Target, bacterial 2-amino-4-hydroxy-6-hydroxymethyldihydropteridine pyrophosphokinase: MNQAIIAVGSNIDPDTNIARAREILARGFEVIAETDFVSTKPVGYTQQPDFLNGAVSIRTDLKLEPLRRHLKRIEDTLGRRRGVLTFGPRTVDLDIVVWNGKLLDPDFYEREYLKKAVLELEPNLKY

Starting nanobody (VHH): QVQLVETGGGLVQTGGSLRLSCKASGRTDYIFAMGWFRQAPGKERDFVAKILSYDDSATYADSVKGRFTISRDNASNMVYLLMNNLKPEDTAVYYCAARTIASDYLTSPRNFAYWGQGTQVTVSS

In silico complex, binder last:
């Protein structure tokens, strides 16, 4: 069994879309814990709504790359558009931040809300 | 929450072909895998094939490998089973099924949360 911390964010109908993403995760995985979701200002293209952000800790028998591909499929199913604006409005953003106790996402160092959420779920994370 | 409807069953001669179709509707965002099972008279439901939503990779039961092909159309939420070189032992009710559990490995009927009503395939001698 593998463990992952997944960052979850949305700025398009975020209450509904985050609830929808959390339901998909709970149906597919064993959810160990979740943070509260908090409002944050957009990064990059600032003419968009504020984000609602949190994190979810899961257990899975999937390997890292299958999990990445599945999360990308969930984003696509919920209407995320890749390409023109990397940081533009998003229905849902699902990113693996920690994998089996190893920090994967350097945004952890740059985004206080992400660091706080990850450390809430894994207080003993070595970074 | 997920509805599955099979079509394409019927009567066919030994050596013939059929294509089964399954339309998924409702909360299809839950689906990690879709599959086909079959139940012959007096038997339990047996795994035939599955396809994973995230990369379309497929797994087949040994008894159908090389004869059957599962495929998926993302845009239409359709899953197909192309059955070639049909044999009398392929005679069964064929069920479309959907699994929400995110695993690459699970093929038991108990791991599939949603089921269609089934379509009869009869292969005559």
């Amino acid at each position: 069994m593998n463990q992952a911390i997944i960052a979850v964010g949305s700025n398009i109908d975020p209450d509904t879309n985050i609830a929808r993403a959390r339901e998909i995760l709970a149906r597919g995985f064993e959810v160990i814990a979740e943070t509260d979701f908090v409002s944050t200002k957009p990064v990059g293209y600032t003419q968009q709504p504020d984000f609602l952000n949190g994190a979810v800790s899961i257990r899975t028998d999937l390997k890292l790359e299958p999990l990445r591909r599945h999360l990308k499929r969930i984003e696509d199913t919920l209407g995320r558009r890749r390409g023109v604006l990397t940081f533009g409005p998003r229905t849902v953003d699902l990113d693996i931040v920690v994998w089996n106790g190893k920090l994967l996402d350097p945004d952890f160092y740059e985004r206080e809300y992400l660091k706080k959420a990850v450390l809430e779920l894994e207080p003993n994370l070595k970074y | 929450q997920v509805q599955l409807v099979e079509t394409g069953g019927g009567l066919v001669q030994t050596g013939g072909s059929l294509r089964l179709s399954c339309k998924a509707s409702g909360r299809t965002d839950y689906i990690f895998a879709m599959g086909w099972f079959r139940q012959a008279p007096g038997k339990e439901r047996d795994f035939v094939a599955k396809i994973l939503s995230y990369d379309d990779s497929a797994t087949y039961a040994d008894s159908v490998k090389g004869r059957f092909t599962i495929s998926r159309d993302n845009a239409s939420n359709m899953v197909y089973l192309l059955m070639n070189n049909l044999k009398p032992e392929d005679t069964a009710v064929y069920y479309c099924a959907a699994r929400t559990i995110a695993s690459d490995y699970l093929t038991s009927p108990r791991n599939f949360a949603y089921w269609g009503q089934g379509t009869q395939v009869t292969v005559s001698s």

The site comprised two helical stretches of the target, around Glu23–Gly28 and Pro66–Arg73, and the neighbouring loop residues Phe29, Asp61 and Leu62. The nanobody initially contacted it through all three CDRs. Residues are numbered sequentially along each chain, without an antibody numbering scheme, and all substitutions were in the nanobody. Every structure and binding effect here was computed and would need to be confirmed by experiment.

In the first round, with the starting design as the current lead, Phe32Val in CDR1 was predicted to diminish binding sharply. The phenylalanine had rested against target Leu62 and His70, whereas the valine variant could not be placed reliably. A short, branched side chain probably could not span the same surface.

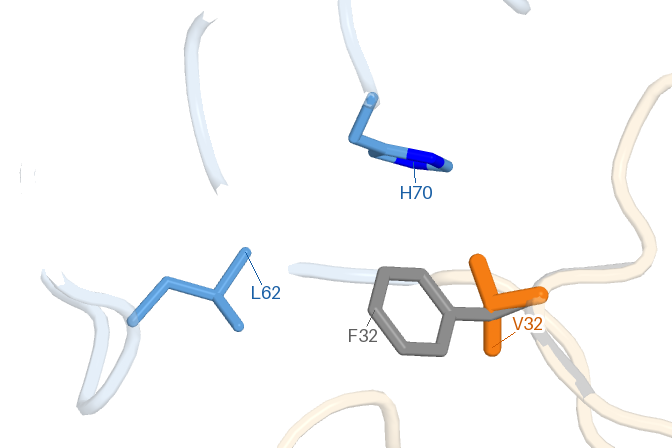
Phe32Val overlaid on the earlier pose beside target Leu62 and His70, with the old side chain gray, the new one orange and target residues blue. In every panel, a dashed line is a polar contact in that particular model; some don't hold up in repeat predictions, and the text doesn't count them.

Tyr30Gln, also in CDR1, gave lower predicted affinity. The tyrosine had hydrogen-bonded to target Glu23 and lain against Glu23, Ile24 and Arg27. Glutamine engaged only Arg27, and its new hydrogen bond there apparently did not make up for the ring's broader coverage.

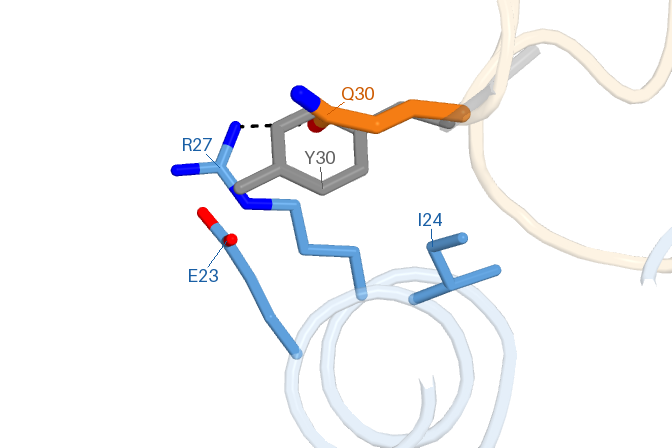
Tyr30Gln with target Glu23, Ile24 and Arg27.

With Phe32Ser, predicted affinity was much lower. No dependable binding mode emerged, suggesting that a small polar group, like valine, could not replace the ring against target Leu62 and His70.

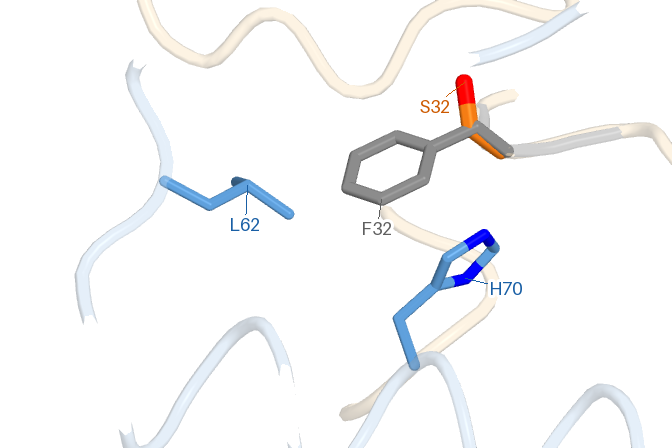
Phe32Ser superimposed on the earlier pose, with target Leu62 and His70.

In CDR2, Tyr54Asn was predicted to diminish binding greatly. The tyrosine had covered target Pro66, Arg69, His70 and Arg73 along one helix. With the shorter asparagine the complex became uncertain, plausibly because an amide offers little surface to proline and arginine side chains.

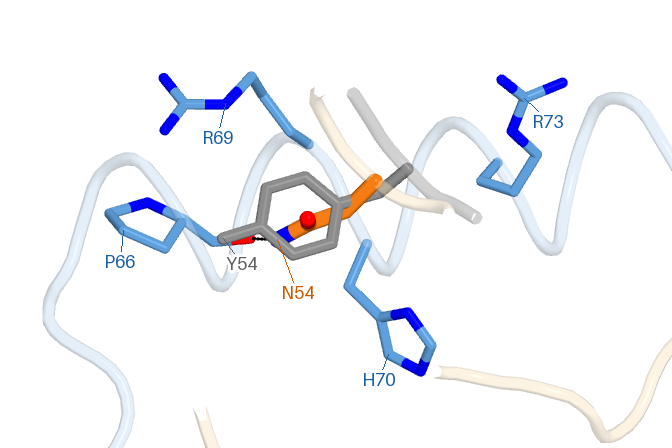
Tyr54Asn with target Pro66, Arg69, His70 and Arg73.

Predicted affinity was lower for Ser103Asn in CDR3. The serine's hydrogen bond to target Asp61 disappeared, and asparagine only grazed that region. Nanobody Phe32 traded target Leu62 for Ile24, Arg73 and Ile74, while nanobody Tyr54 and Thr100 also lost contacts, suggesting that the larger residue shifted the interface.

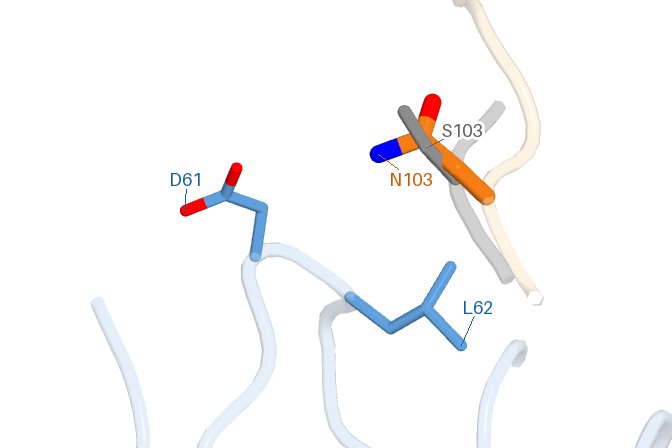
Ser103Asn with target Asp61 and Leu62.

The neighbouring substitution Asp104Met was also predicted to diminish binding. Aspartate had made only marginal contact with target Asp61, Leu62 and Pro66, whereas methionine settled against Leu62. This seemingly suitable nonpolar pairing left the decline unexplained.

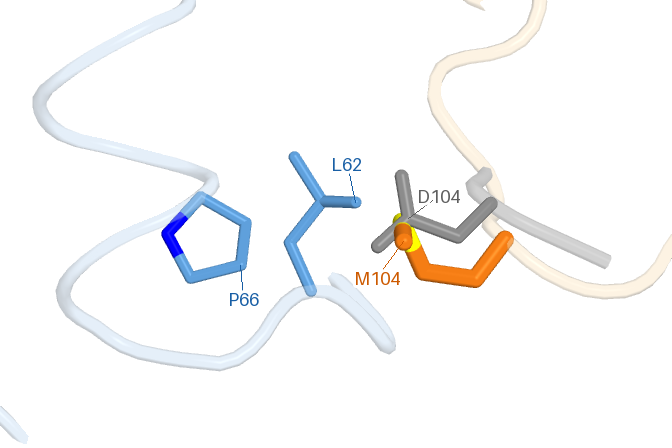
Asp104Met with target Leu62 and Pro66.

Arg99Leu in CDR3 was predicted to boost binding, and the variant became the current lead. Neither residue touched the target consistently, and nanobody Thr100 lost its backbone hydrogen bond and packing with target Arg27, so the contacts did not account for the gain. Removing a positive charge may have suited this arginine-rich site, or leucine may have altered the loop's shape.

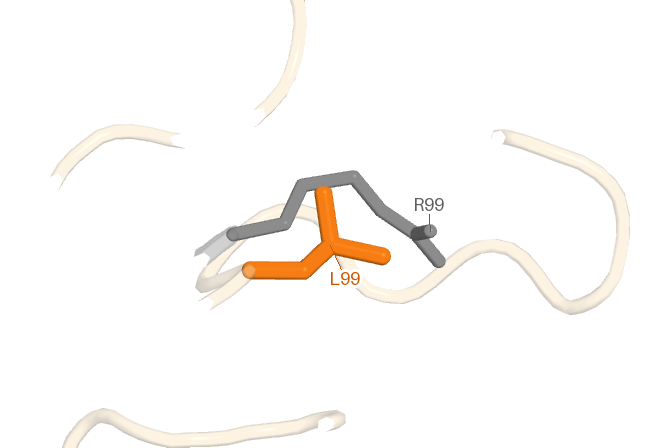
Arg99Leu, with no target residue near enough to be drawn.

On this new background, Ile101Thr gave far lower predicted affinity. Isoleucine had merely brushed target Arg27 and Gly28, yet the threonine variant had no reliable placement. Such light contact hardly explained the loss, and the nonpolar side chain may instead have supported CDR3 itself.

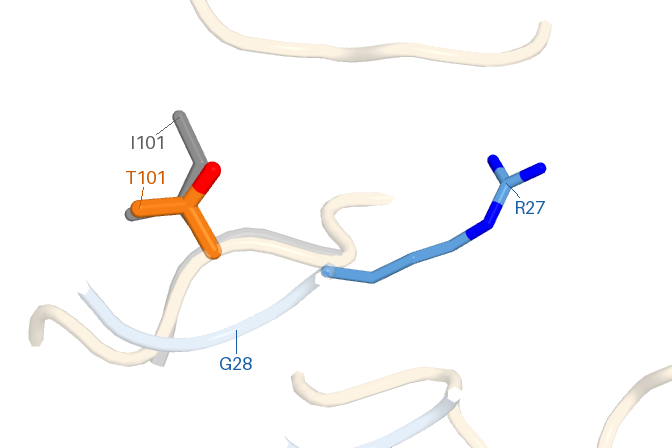
Ile101Thr laid over the earlier pose, with target Arg27 and Gly28.

The next round, Ser103His, produced a large drop in predicted affinity. Histidine kept a hydrogen bond to target Asp61 and also pressed against it, while salt bridges formed between nanobody Asp29 and target Arg81, and between nanobody Asp55 and target Arg69. These gains gave no reason for the result, although both replacements at position 103 were larger than serine, hinting at limited room.

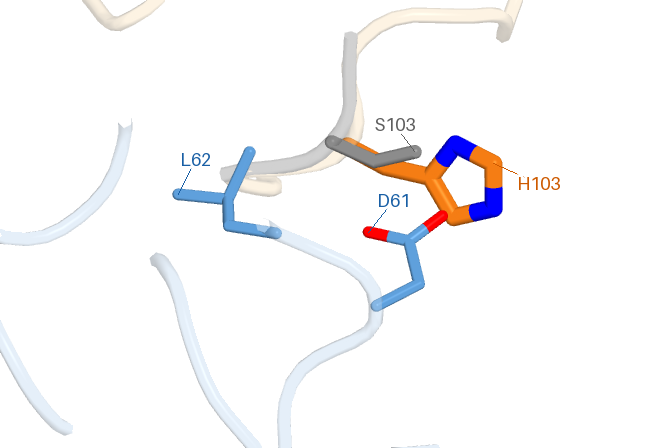
Ser103His with target Asp61 and Leu62.

Ala102Leu in CDR3 was predicted to diminish binding severely. Alanine had nestled against target Gly28 and Phe29, with a backbone-to-backbone hydrogen bond to Gly28. The leucine variant could not be positioned with confidence, perhaps because its bulk prevented the two backbones from meeting.

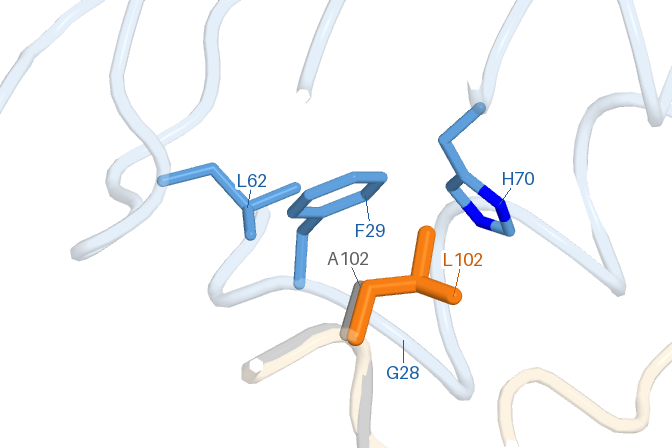
Ala102Leu overlaid on the earlier pose, with target Gly28, Phe29, Leu62 and His70.

For Tyr54Phe, predicted affinity was much lower. The ring still lay against target Pro66, Arg69 and His70, but framework Asn74 lost its hydrogen bond to target Arg73, while nanobody Asp55 gained a salt bridge to target Arg69. Together with Tyr54Asn, this suggested that both ring and hydroxyl mattered, although no hydrogen bond from the hydroxyl to the target was identified.

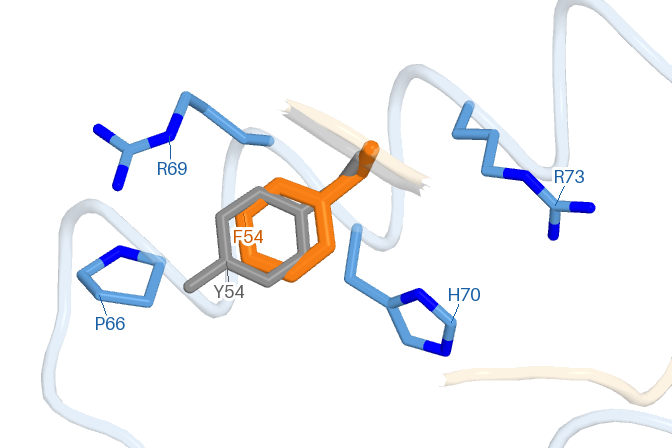
Tyr54Phe with target Pro66, Arg69, His70 and Arg73.

Ala102Asp likewise brought a steep fall in predicted affinity. As with leucine, no trustworthy complex replaced alanine's close fit at target Gly28 and Phe29. Size was the likely shared problem, possibly compounded here by burying a charge.

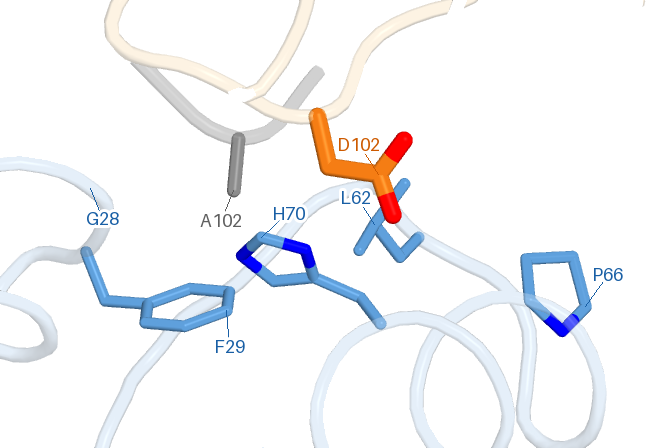
Ala102Asp superimposed on the earlier pose, with target Gly28, Phe29, Leu62, Pro66 and His70.

At the end of CDR3, Tyr114Trp was predicted to diminish binding. Tyrosine had hydrogen-bonded to target Arg27, whereas tryptophan only leaned against it. The indole nitrogen cannot accept a hydrogen bond from arginine as a hydroxyl can, which may explain the preference.

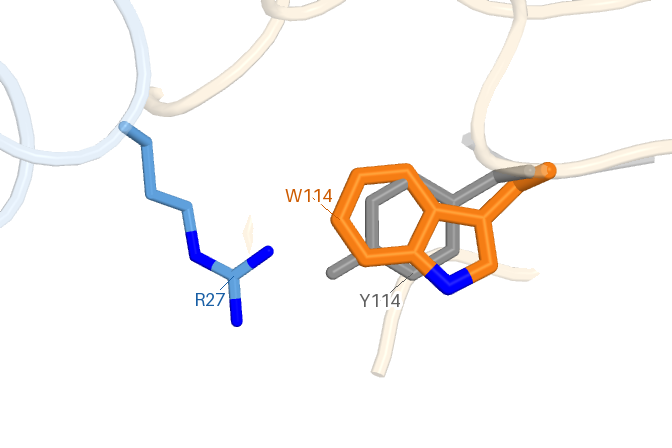
Tyr114Trp with target Arg27.

Predicted affinity was far lower with Phe32Met. Methionine retained target His70 but exchanged Leu62 for Ile74. Elsewhere, nanobody Ala102 and Asp104 gained contacts with target His70, nanobody Tyr54 traded target Pro66 for Arg73, and the framework hydrogen bond to Arg73 vanished. Considered alongside valine and serine, this pointed to a need for the flat aromatic ring beyond hydrophobicity alone.

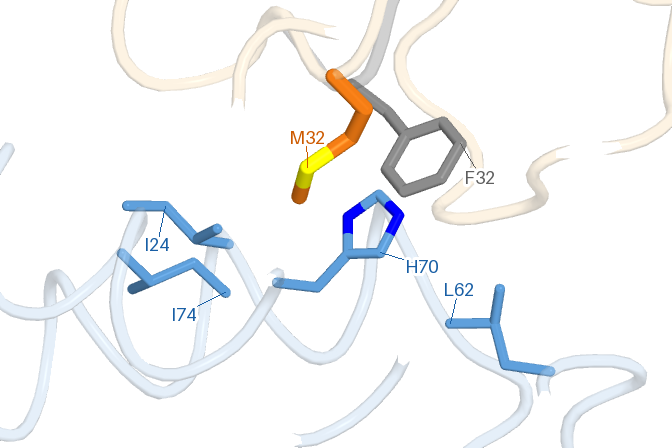
Phe32Met with target Ile24, Leu62, His70 and Ile74.

Thr100Pro in CDR3 was predicted to diminish binding heavily. In the current lead, threonine only skimmed target Arg27 and Gly28, but the proline variant yielded no credible arrangement. Proline restricts the backbone and lacks an amide hydrogen, so it may have distorted the loop leading to nanobody Ala102 and Ser103.

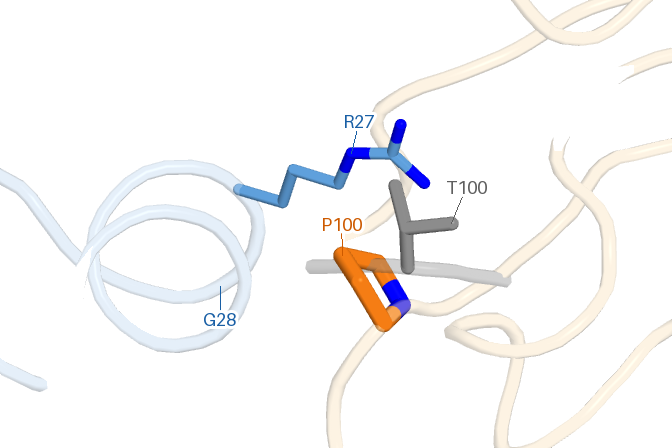
Thr100Pro with target Arg27 and Gly28.

Tyr105Gly in CDR3 gave higher predicted affinity and was carried forward. Tyrosine had lain against target Asp61, whereas glycine made no lasting contact. The lost contact did not itself explain the improvement, though glycine may have relieved crowding or let the loop turn more easily.

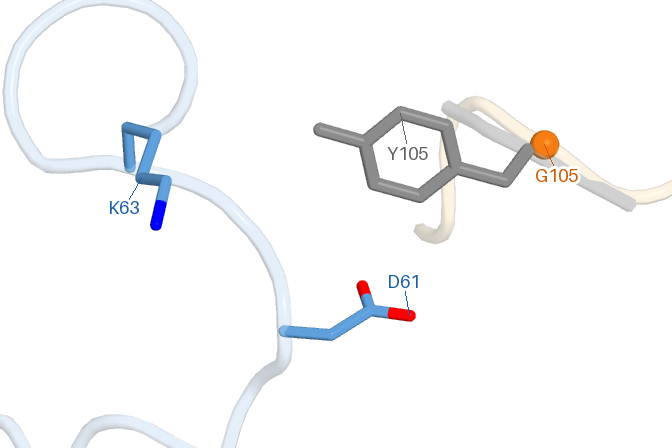
Tyr105Gly with target Asp61 and Lys63.

The best design combined Arg99Leu and Tyr105Gly, with a confidently modelled interface and much higher predicted affinity than the starting nanobody.

Final nanobody: QVQLVETGGGLVQTGGSLRLSCKASGRTDYIFAMGWFRQAPGKERDFVAKILSYDDSATYADSVKGRFTISRDNASNMVYLLMNNLKPEDTAVYYCAALTIASDGLTSPRNFAYWGQGTQVTVSS

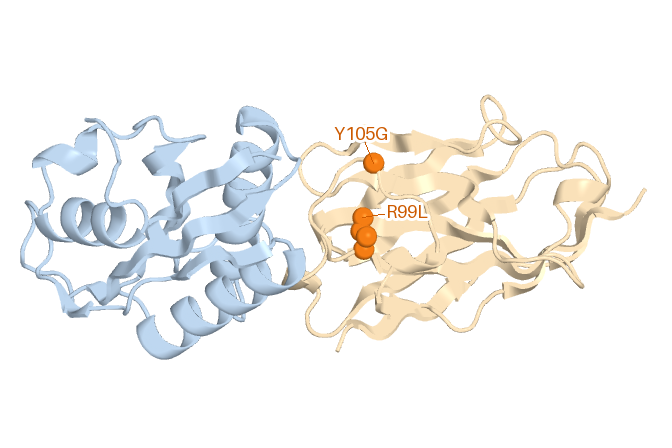
The final complex, with the target pale blue, the nanobody pale orange and the side chains that differ from the start as orange spheres.

Overall, the predictions favored aromatic nanobody residues across the target's helices: Phe32 against Leu62 and His70, Tyr54 with its hydroxyl intact along Pro66, Arg69 and His70, and Tyr30 over Ile24 and Arg27 while hydrogen-bonding to Glu23. Nanobody Tyr114 supplied a preferred hydrogen bond to target Arg27. Where CDR3 approached closely, small residues were favored, with Ala102 at target Gly28 and Phe29 and Ser103 bonding to target Asp61. The salt bridge from nanobody Arg27 to target Glu23 and the hydrogen bonds from nanobody Ser53 and Asn74 to target Arg73 were also present, but those positions were not varied.

Within CDR3, the predictions favored leucine over arginine at position 99, glycine over tyrosine at 105, and retention of Thr100, Ile101 and Asp104, although none of the preferred residues made substantial target contact in the improved designs. They argued against removing the interface rings, enlarging positions 102 or 103, placing proline at 100, or assuming that an added contact would raise predicted affinity.